The starting design was a nanobody that sat with its three CDR loops against a few strands and the adjoining loops of its target, a Salmonella enterica protein annotated as profilin. All structures and binding effects described here are computed estimates that would need testing by experiment.

Target: MQHVDIRSQIITGAWEIDSDMKFCELHGDVAEVFNDATKSFVGVKYSPVLYVGKQVVSGCNYMFVCKQILSTEHKDTHVVKMVVYKPVAGKAEILSVEQLL

Starting nanobody: QVQLQQSGGGLVQAGGSLRLSCAASGRTSTLLVMGWFRQAPGKEREFVGGIKLYTGDTTYADSVRGRFTISRDDAKATVYLQMNSLKPEDTAVYYCATSNRGRSLDKEGEYAIWGQGTQVTVSS

Backbone model:
Amino acid sequence: MQHVDIRSQIITGAWEIDSDMKFCELHGDVAEVFNDATKSFVGVKYSPVLYVGKQVVSGCNYMFVCKQILSTEHKDTHVVKMVVYKPVAGKAEILSVEQLL
Amino acid sequence: QVQLQQSGGGLVQAGGSLRLSCAASGRTSTLLVMGWFRQAPGKEREFVGGIKLYTGDTTYADSVRGRFTISRDDAKATVYLQMNSLKPEDTAVYYCATSNRGRSLDKEGEYAIWGQGTQVTVSS
Repeated sequence: MQHVDIRSQIITGAWEIDSDMKFCELHGDVAEVFNDATKSFVGVKYSPVLYVGKQVVSGCNYMFVCKQILSTEHKDTHVVKMVVYKPVAGKAEILSVEQLL
Repeated sequence: QVQLQQSGGGLVQAGGSLRLSCAASGRTSTLLVMGWFRQAPGKEREFVGGIKLYTGDTTYADSVRGRFTISRDDAKATVYLQMNSLKPEDTAVYYCATSNRGRSLDKEGEYAIWGQGTQVTVSS
């Protein structure tokens, strides 16, 4: 029989998928988080396609699928998975960007 | 894929200055951080400084704060390490590194792509 010492466990939040997610719609606080994290980039623009879900941490992680539009002659466009971290206090920042297409 | 090409370095007397360059090529648009590390002979590689590419925020190791400055040239996907007031203790191989993940600047394991290294030698 294994004993679990609950004081030694670090419990982090699971990803909570937005079961009502809709393409090209960000609303309320999620929209503010995305915009705060993605403003002021040079040479690239991120346009949200889907808010996938969130994960409670010390603050919150938000997962998006978005278009990445480069400031190239042909406006090269990719689809990326982006995770944004919003601390309890402070500015949202991009935690990871992974190209899907 | 991303590649890093380093340049600069060399031999300099104590009190002098050098500027190192780290140029990224390939798929650079997902990069979030750039870091500088150094390794002296017989020692473990250590963090020197880093920059968050989307904000320009920098962080430095205590041993170089006030003497080293990181800057970037957005037009060329290049980051620079300006090293002033060099000391013999700064002698090392310097590496730049980058990642598409970027919460922590000072953790070697967070960097996926590394430059080839450049020697800096500071004589007394």

Numbering runs sequentially along each chain, not by an antibody scheme. CDR1 lay over target Gln68, Leu70 and the stretch from Ile94 to Gln99. In CDR2, Lys52 formed a salt bridge with target Glu93, and Tyr54 leaned on target Phe41. In CDR3, Asn100 and Gly102 paired backbone to backbone with target Val97 and Leu95. Every mutation was in the nanobody, and each mutant was compared with the template, the best design up to that point.

The first mutant was Ser29→Trp + Thr30→Val + Tyr54→Phe. Ser29 had hydrogen-bonded to target Gln68 and touched Leu70, while Thr30 rested on target Val97 and Tyr54 on Phe41. Bearing these substitutions, the binder was predicted to bind about as strongly as before. Trp29 kept the backbone bond to target Gln68 and reached His78 and Gln99, and the other two residues kept their partners. The indole's added contacts may merely have offset the lost serine bond.

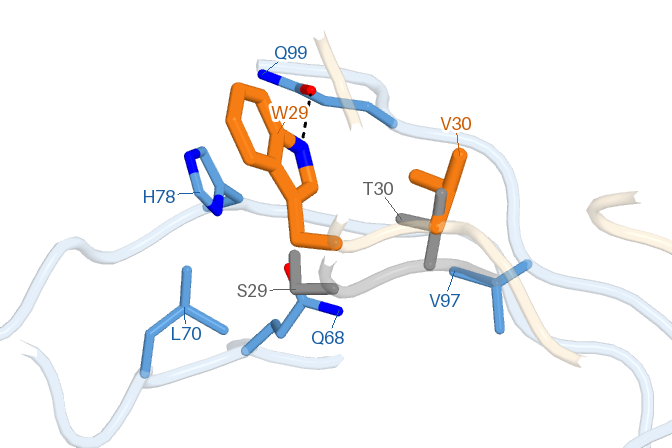
Ser29→Trp and Thr30→Val near target Gln68, Leu70, His78, Val97 and Gln99, with old side chains gray, new ones orange and target residues blue. Each close-up shows one of several predicted models, with close polar atoms joined by dashes; a bond that most other predictions lack is treated as absent in the text.

In Arg27→Lys + Thr55→Gln, the arginine had lain against target Gln99, and the threonine had no stable partner. This mutant showed essentially no change in predicted affinity. Lys27 let go of the target, while Gln55 reached target Phe41 and Tyr54 gained a backbone bond to target Val42. Loss and gain perhaps cancelled.

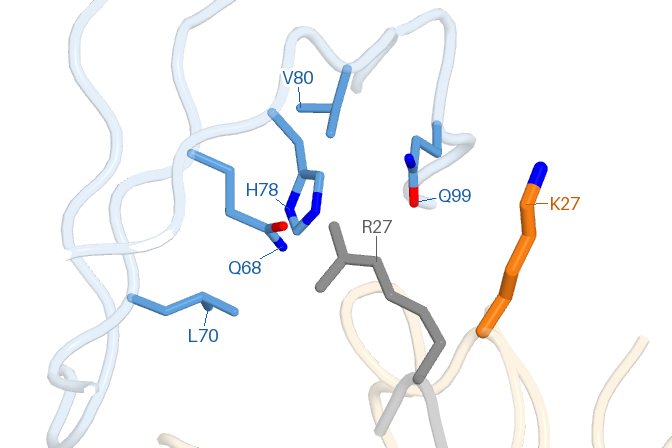
Arg27→Lys with target Gln68, Leu70, His78, Val80 and Gln99.

Ser29→Gly + Asn100→Gln altered two hydrogen-bonding residues, whose partners were target Gln68 and Val97 respectively. The pair appeared beneficial to predicted binding and became the template. The nanobody shifted: Gly29 kept only the backbone bond, Gln100 grazed target Leu95 and Ser96, and the Lys52 salt bridge and Gly102 pairing disappeared. In exchange, Tyr54 bonded to the backbone of target Val42, and Asp74 met target Gly43. The benefit probably came from this reseating, though neither mutation could be credited alone.

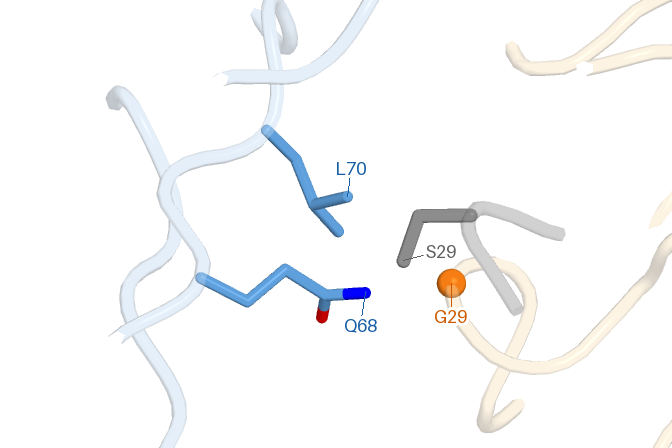
Ser29→Gly beside target Gln68 and Leu70.

Next came Thr30→Leu + Tyr54→His. Thr30 now touched target Val97 and Glu98. Tyr54 nestled among target Phe41, Val44, Tyr46, Ile94 and Val97, with hydrogen bonds to Val42 and Tyr46. With these mutations applied, binding was expected to weaken sharply, and no reliable complex emerged. Histidine is smaller and more polar than tyrosine and may have suited that hydrophobic patch less well, or leucine may have crowded position 30.

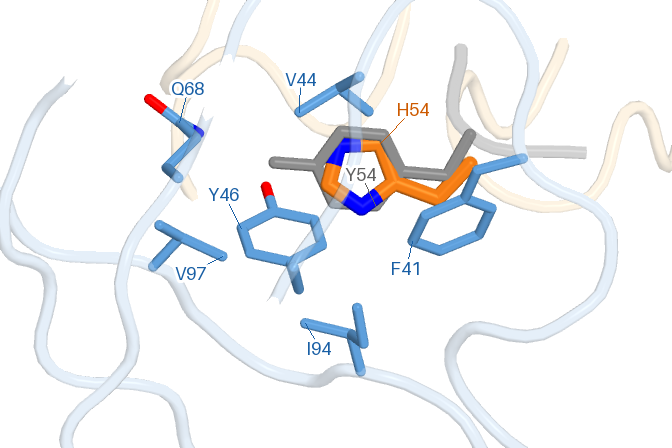
Tyr54→His among target Phe41, Val44, Tyr46, Gln68, Ile94 and Val97.

Thr28→Leu + Gly29→Leu replaced a threonine that skimmed target Leu70 and the glycine bonded to target Gln68. Carrying both leucines, the binder was predicted to bind far less strongly, and it could not be placed with confidence. Although the original pose had accepted tryptophan at 29, the shifted one may have relied on glycine's small size or backbone freedom.

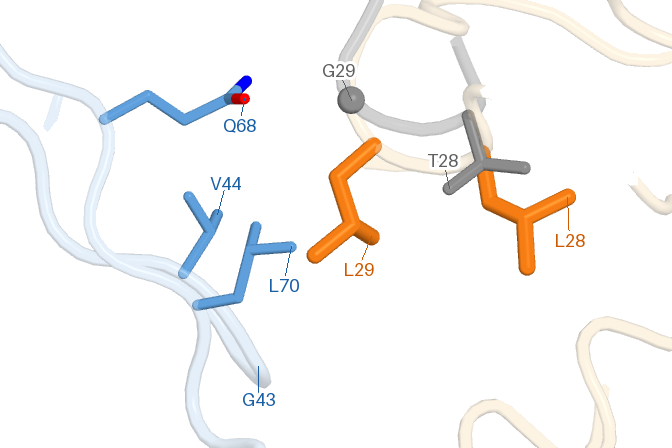
Thr28→Leu and Gly29→Leu near target Gly43, Val44, Gln68 and Leu70.

Arg27→Lys + Thr30→Asn + Leu32→Phe also centred on CDR1. Arg27 had touched target Gln99, Thr30 target Val97 and Glu98, and Leu32, lightly, the target strand from Ile94 to Val97. The mutant suffered a large loss in computed affinity and had no dependable pose. A more polar residue at 30 or a bulky ring at 32 could have disturbed the fit against that strand.

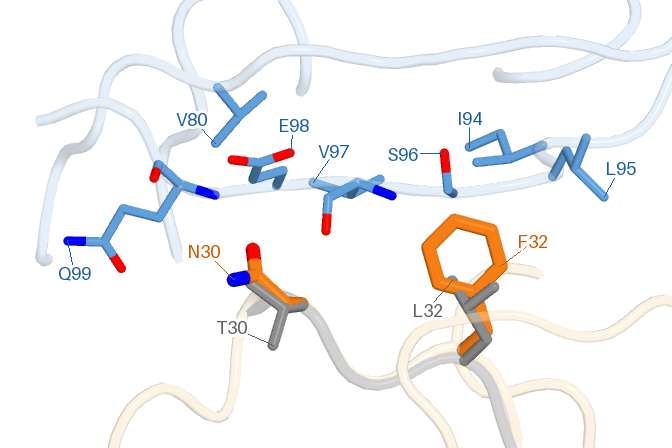
Thr30→Asn and Leu32→Phe with target Val80 and Ile94 through Gln99.

Gly29→Ser + Leu53→Gln + Tyr54→Lys changed the partner of target Gln68, a leucine brushing target Val42, and the tyrosine in the hydrophobic patch. The combination appeared highly detrimental to predicted binding, leaving the placement unresolved. Putting a charged amine where a ring had met nonpolar side chains was a plausible cost, although the other mutations may have contributed.

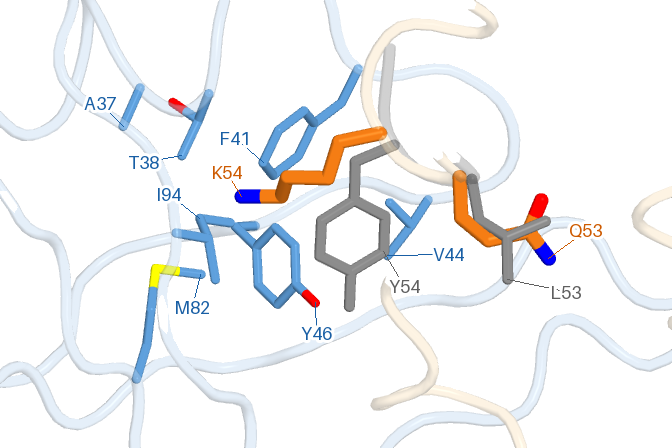
Leu53→Gln and Tyr54→Lys, overlaid on the template's pose, with target Ala37, Thr38, Phe41, Val44, Tyr46, Met82 and Ile94.

Gly29→His + Tyr54→Phe again involved the glycine at target Gln68 and the tyrosine bonded to target Val42 and Tyr46. With this pair, the modelled interaction weakened greatly, and no convincing pose was found. Phe54 had been tolerated in the first mutant, so suspicion fell on the added bulk at 29, or on losing a hydroxyl that mattered more after the shift.

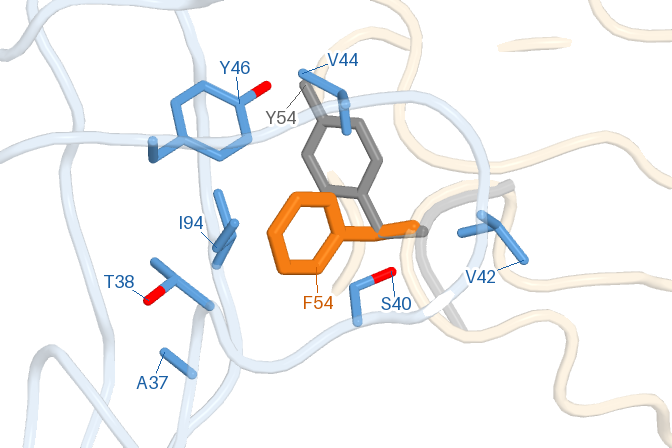
Tyr54→Phe near target Ala37, Thr38, Ser40, Val42, Val44, Tyr46 and Ile94.

In Arg27→Leu + Gly29→Val + Gln100→Tyr, the old residues had met target Gln99, Gln68 and, faintly, Leu95 and Ser96. So substituted, the binder was predicted to hold the target much more weakly, without a settled position. All four mutants that replaced Gly29 had now fared badly, which suggested a need for glycine, though each carried other mutations.

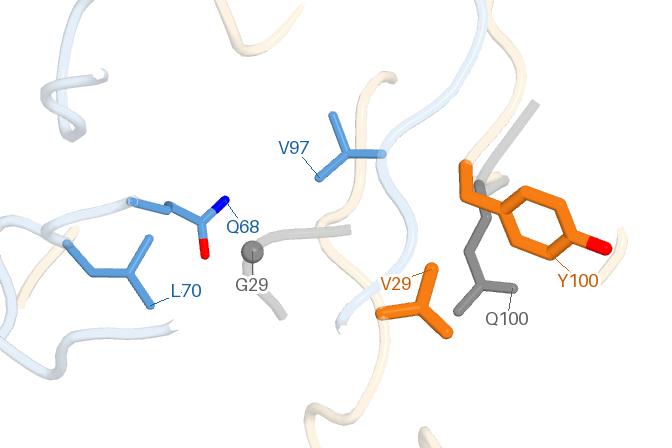
Gly29→Val and Gln100→Tyr, overlaid on the template's pose, with target Gln68, Leu70 and Val97.

Gln100→Phe + Arg103→Phe changed two CDR3 residues, the first grazing target Leu95 and Ser96 and the second salt-bridged to target Glu93. This mutant showed a loss in predicted affinity, and its pose was uncertain. Phenylalanine cannot pair with a carboxylate, so losing the salt bridge was one likely cause.

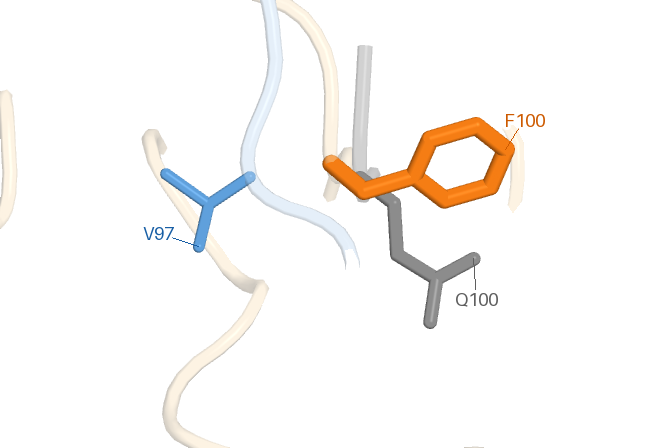
Gln100→Phe beside target Val97.

Arg27→Lys + Gly109→Asp combined a change at the residue touching target Gln99 with one that had no lasting target contact. It appeared favorable for predicted binding and was carried forward as the template. Lys27 still lay against target Gln99, and Asp109 stayed clear of the target, so the contacts did not explain the gain.

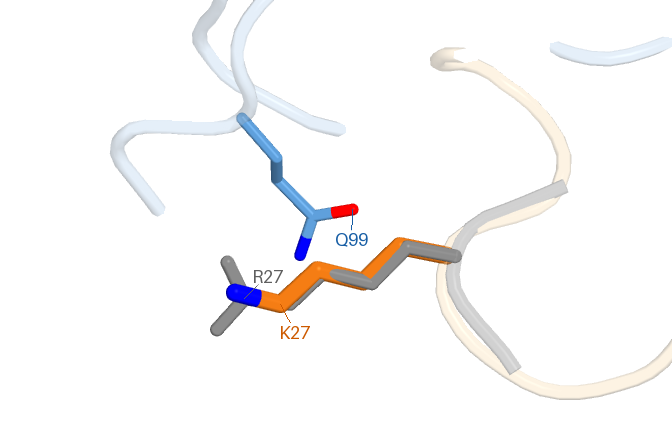
Arg27→Lys beside target Gln99.

Thr30→Val + Leu53→Val + Arg101→Trp followed. Thr30 lay along target Val97, Glu98 and Gln99, while Leu53 and Arg101 only brushed target Val42 and Leu95. With these mutations, binding was expected to weaken severely, and the complex could not be modelled reliably. Val30 had been acceptable in the original pose, so either its hydroxyl-bearing predecessor now mattered or another change, perhaps the large Trp101, was responsible.

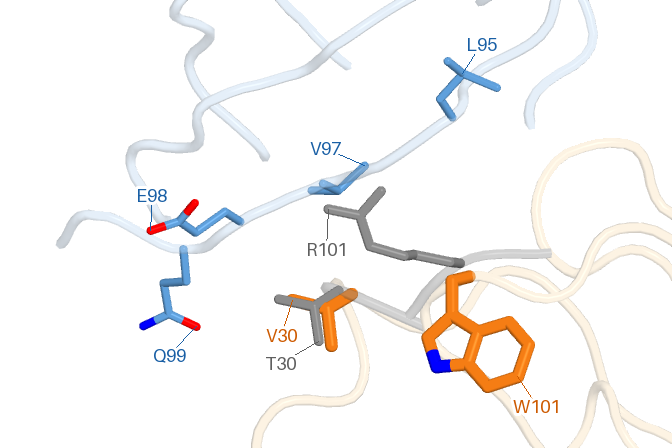
Thr30→Val and Arg101→Trp with target Leu95, Val97, Glu98 and Gln99.

Thr30→Arg + Arg101→Leu revisited the threonine on target Val97 to Gln99 and the arginine near target Leu95. Bearing this pair, the binder was computed to bind far more weakly and found no trustworthy pose. A long, charged side chain may not have fitted at 30, but the removal of Arg101, shared with the previous mutant, was another candidate.

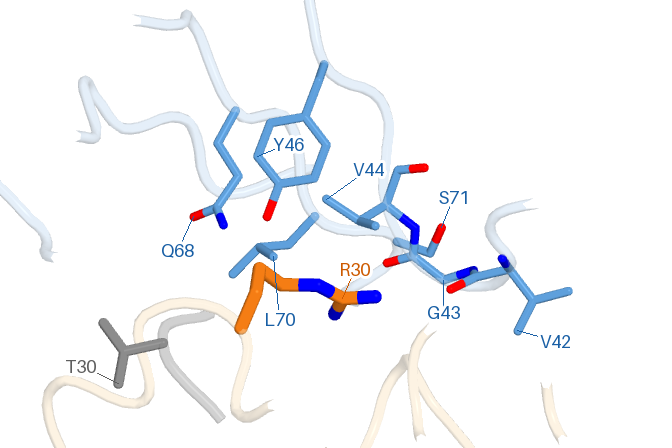
Thr30→Arg, overlaid on the template's pose, with target Val42, Gly43, Val44, Tyr46, Gln68, Leu70 and Ser71.

Thr55→Gln + Asp106→Asn + Lys107→Ile changed three residues that had no persistent contact with the target. The mutant showed a large gain in predicted affinity and became the template. The longer Gln55 reached target Phe41, and Tyr54 added contact with target Gly43, while Asn106 and Ile107 remained off the interface. Gln55 had made the same contact in the second mutant without net benefit, so the new pose or an indirect effect on CDR3 may also have mattered.

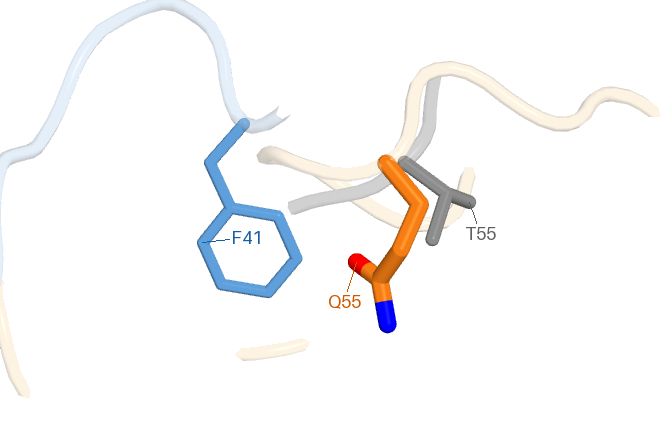
Thr55→Gln beside target Phe41.

In Tyr54→Val + Arg101→Glu, the tyrosine had covered target Phe41, Gly43 and Val44 and bonded to Val42, while the arginine skimmed target Leu95 and Ser96. The pair appeared very damaging to predicted binding. Val54 touched only target Ile94, Gln55 lost target Phe41, and Glu101 remained marginal. Valine was probably too short to replace the ring, though the charge reversal could have added to the cost.

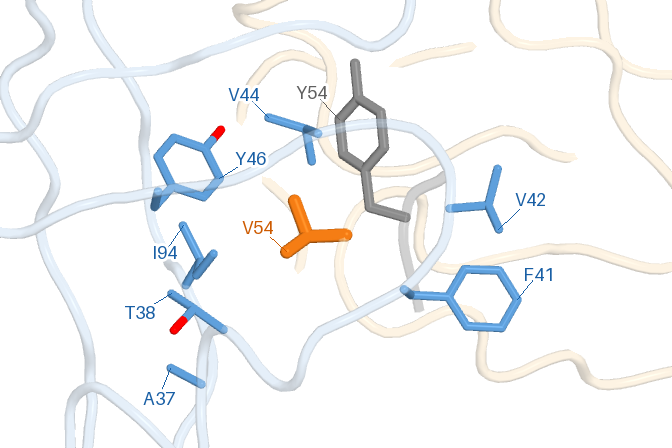
Tyr54→Val with target Ala37, Thr38, Phe41, Val42, Val44, Tyr46 and Ile94.

Tyr54→His + Gln55→His + Gly102→Ser altered both residues resting on target Phe41 and the glycine that was once more paired with target Leu95. With these applied, binding was expected to weaken. Yet both histidines touched target Phe41, His54 bonded to target Val42 and Tyr46, and Ser102 kept the backbone pairing. The contacts gave no clear reason, though a smaller, more polar ring at 54 may have packed less favorably.

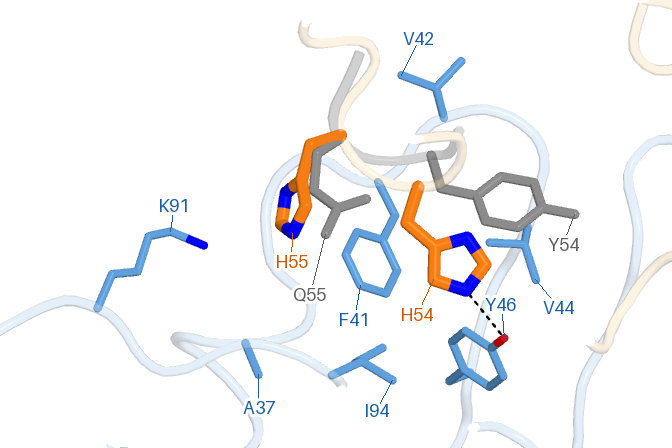
Tyr54→His and Gln55→His with target Ala37, Phe41, Val42, Val44, Tyr46, Lys91 and Ile94.

The best design overall therefore carried Arg27→Lys + Ser29→Gly + Thr55→Gln + Asn100→Gln + Asp106→Asn + Lys107→Ile + Gly109→Asp. It was predicted to bind far better than the start, with moderate confidence in its interface.

Final nanobody: QVQLQQSGGGLVQAGGSLRLSCAASGKTGTLLVMGWFRQAPGKEREFVGGIKLYQGDTTYADSVRGRFTISRDDAKATVYLQMNSLKPEDTAVYYCATSQRGRSLNIEDEYAIWGQGTQVTVSS

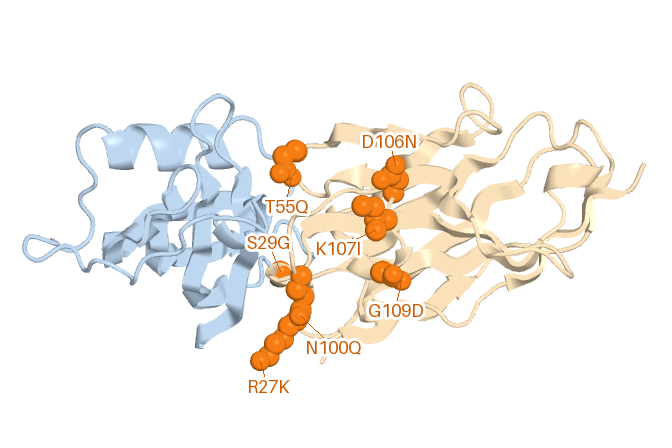
The whole final complex, with the target pale blue, the binder pale orange and side chains that differ from the start as orange spheres.

The predictions favored a binder that held two parts of this target. At target Phe41 to Val44, they favored an aromatic ring, Tyr54, with its backbone bonded to Val42 and Gln55 alongside, supported by framework Arg72 and Asp74. Along target Glu93 to Gln99, they favored a positive charge facing Glu93 (Lys52), backbone pairing with Leu95 (Gly102), modest side chains over Ile94 to Val97 (Leu32 and Thr30), and Lys27 against Gln99. Nearby, target Gln68 took a backbone bond from Gly29. Once the pose had shifted, every mutant that replaced the binder's Gly29, Thr30, Tyr54 or Arg101 was predicted to bind less well. These mutations always came in combination, so the blame was uncertain, but the predictions argued against bulk at 29 and 30, a short or charged residue at 54, and aromatic rings at 100.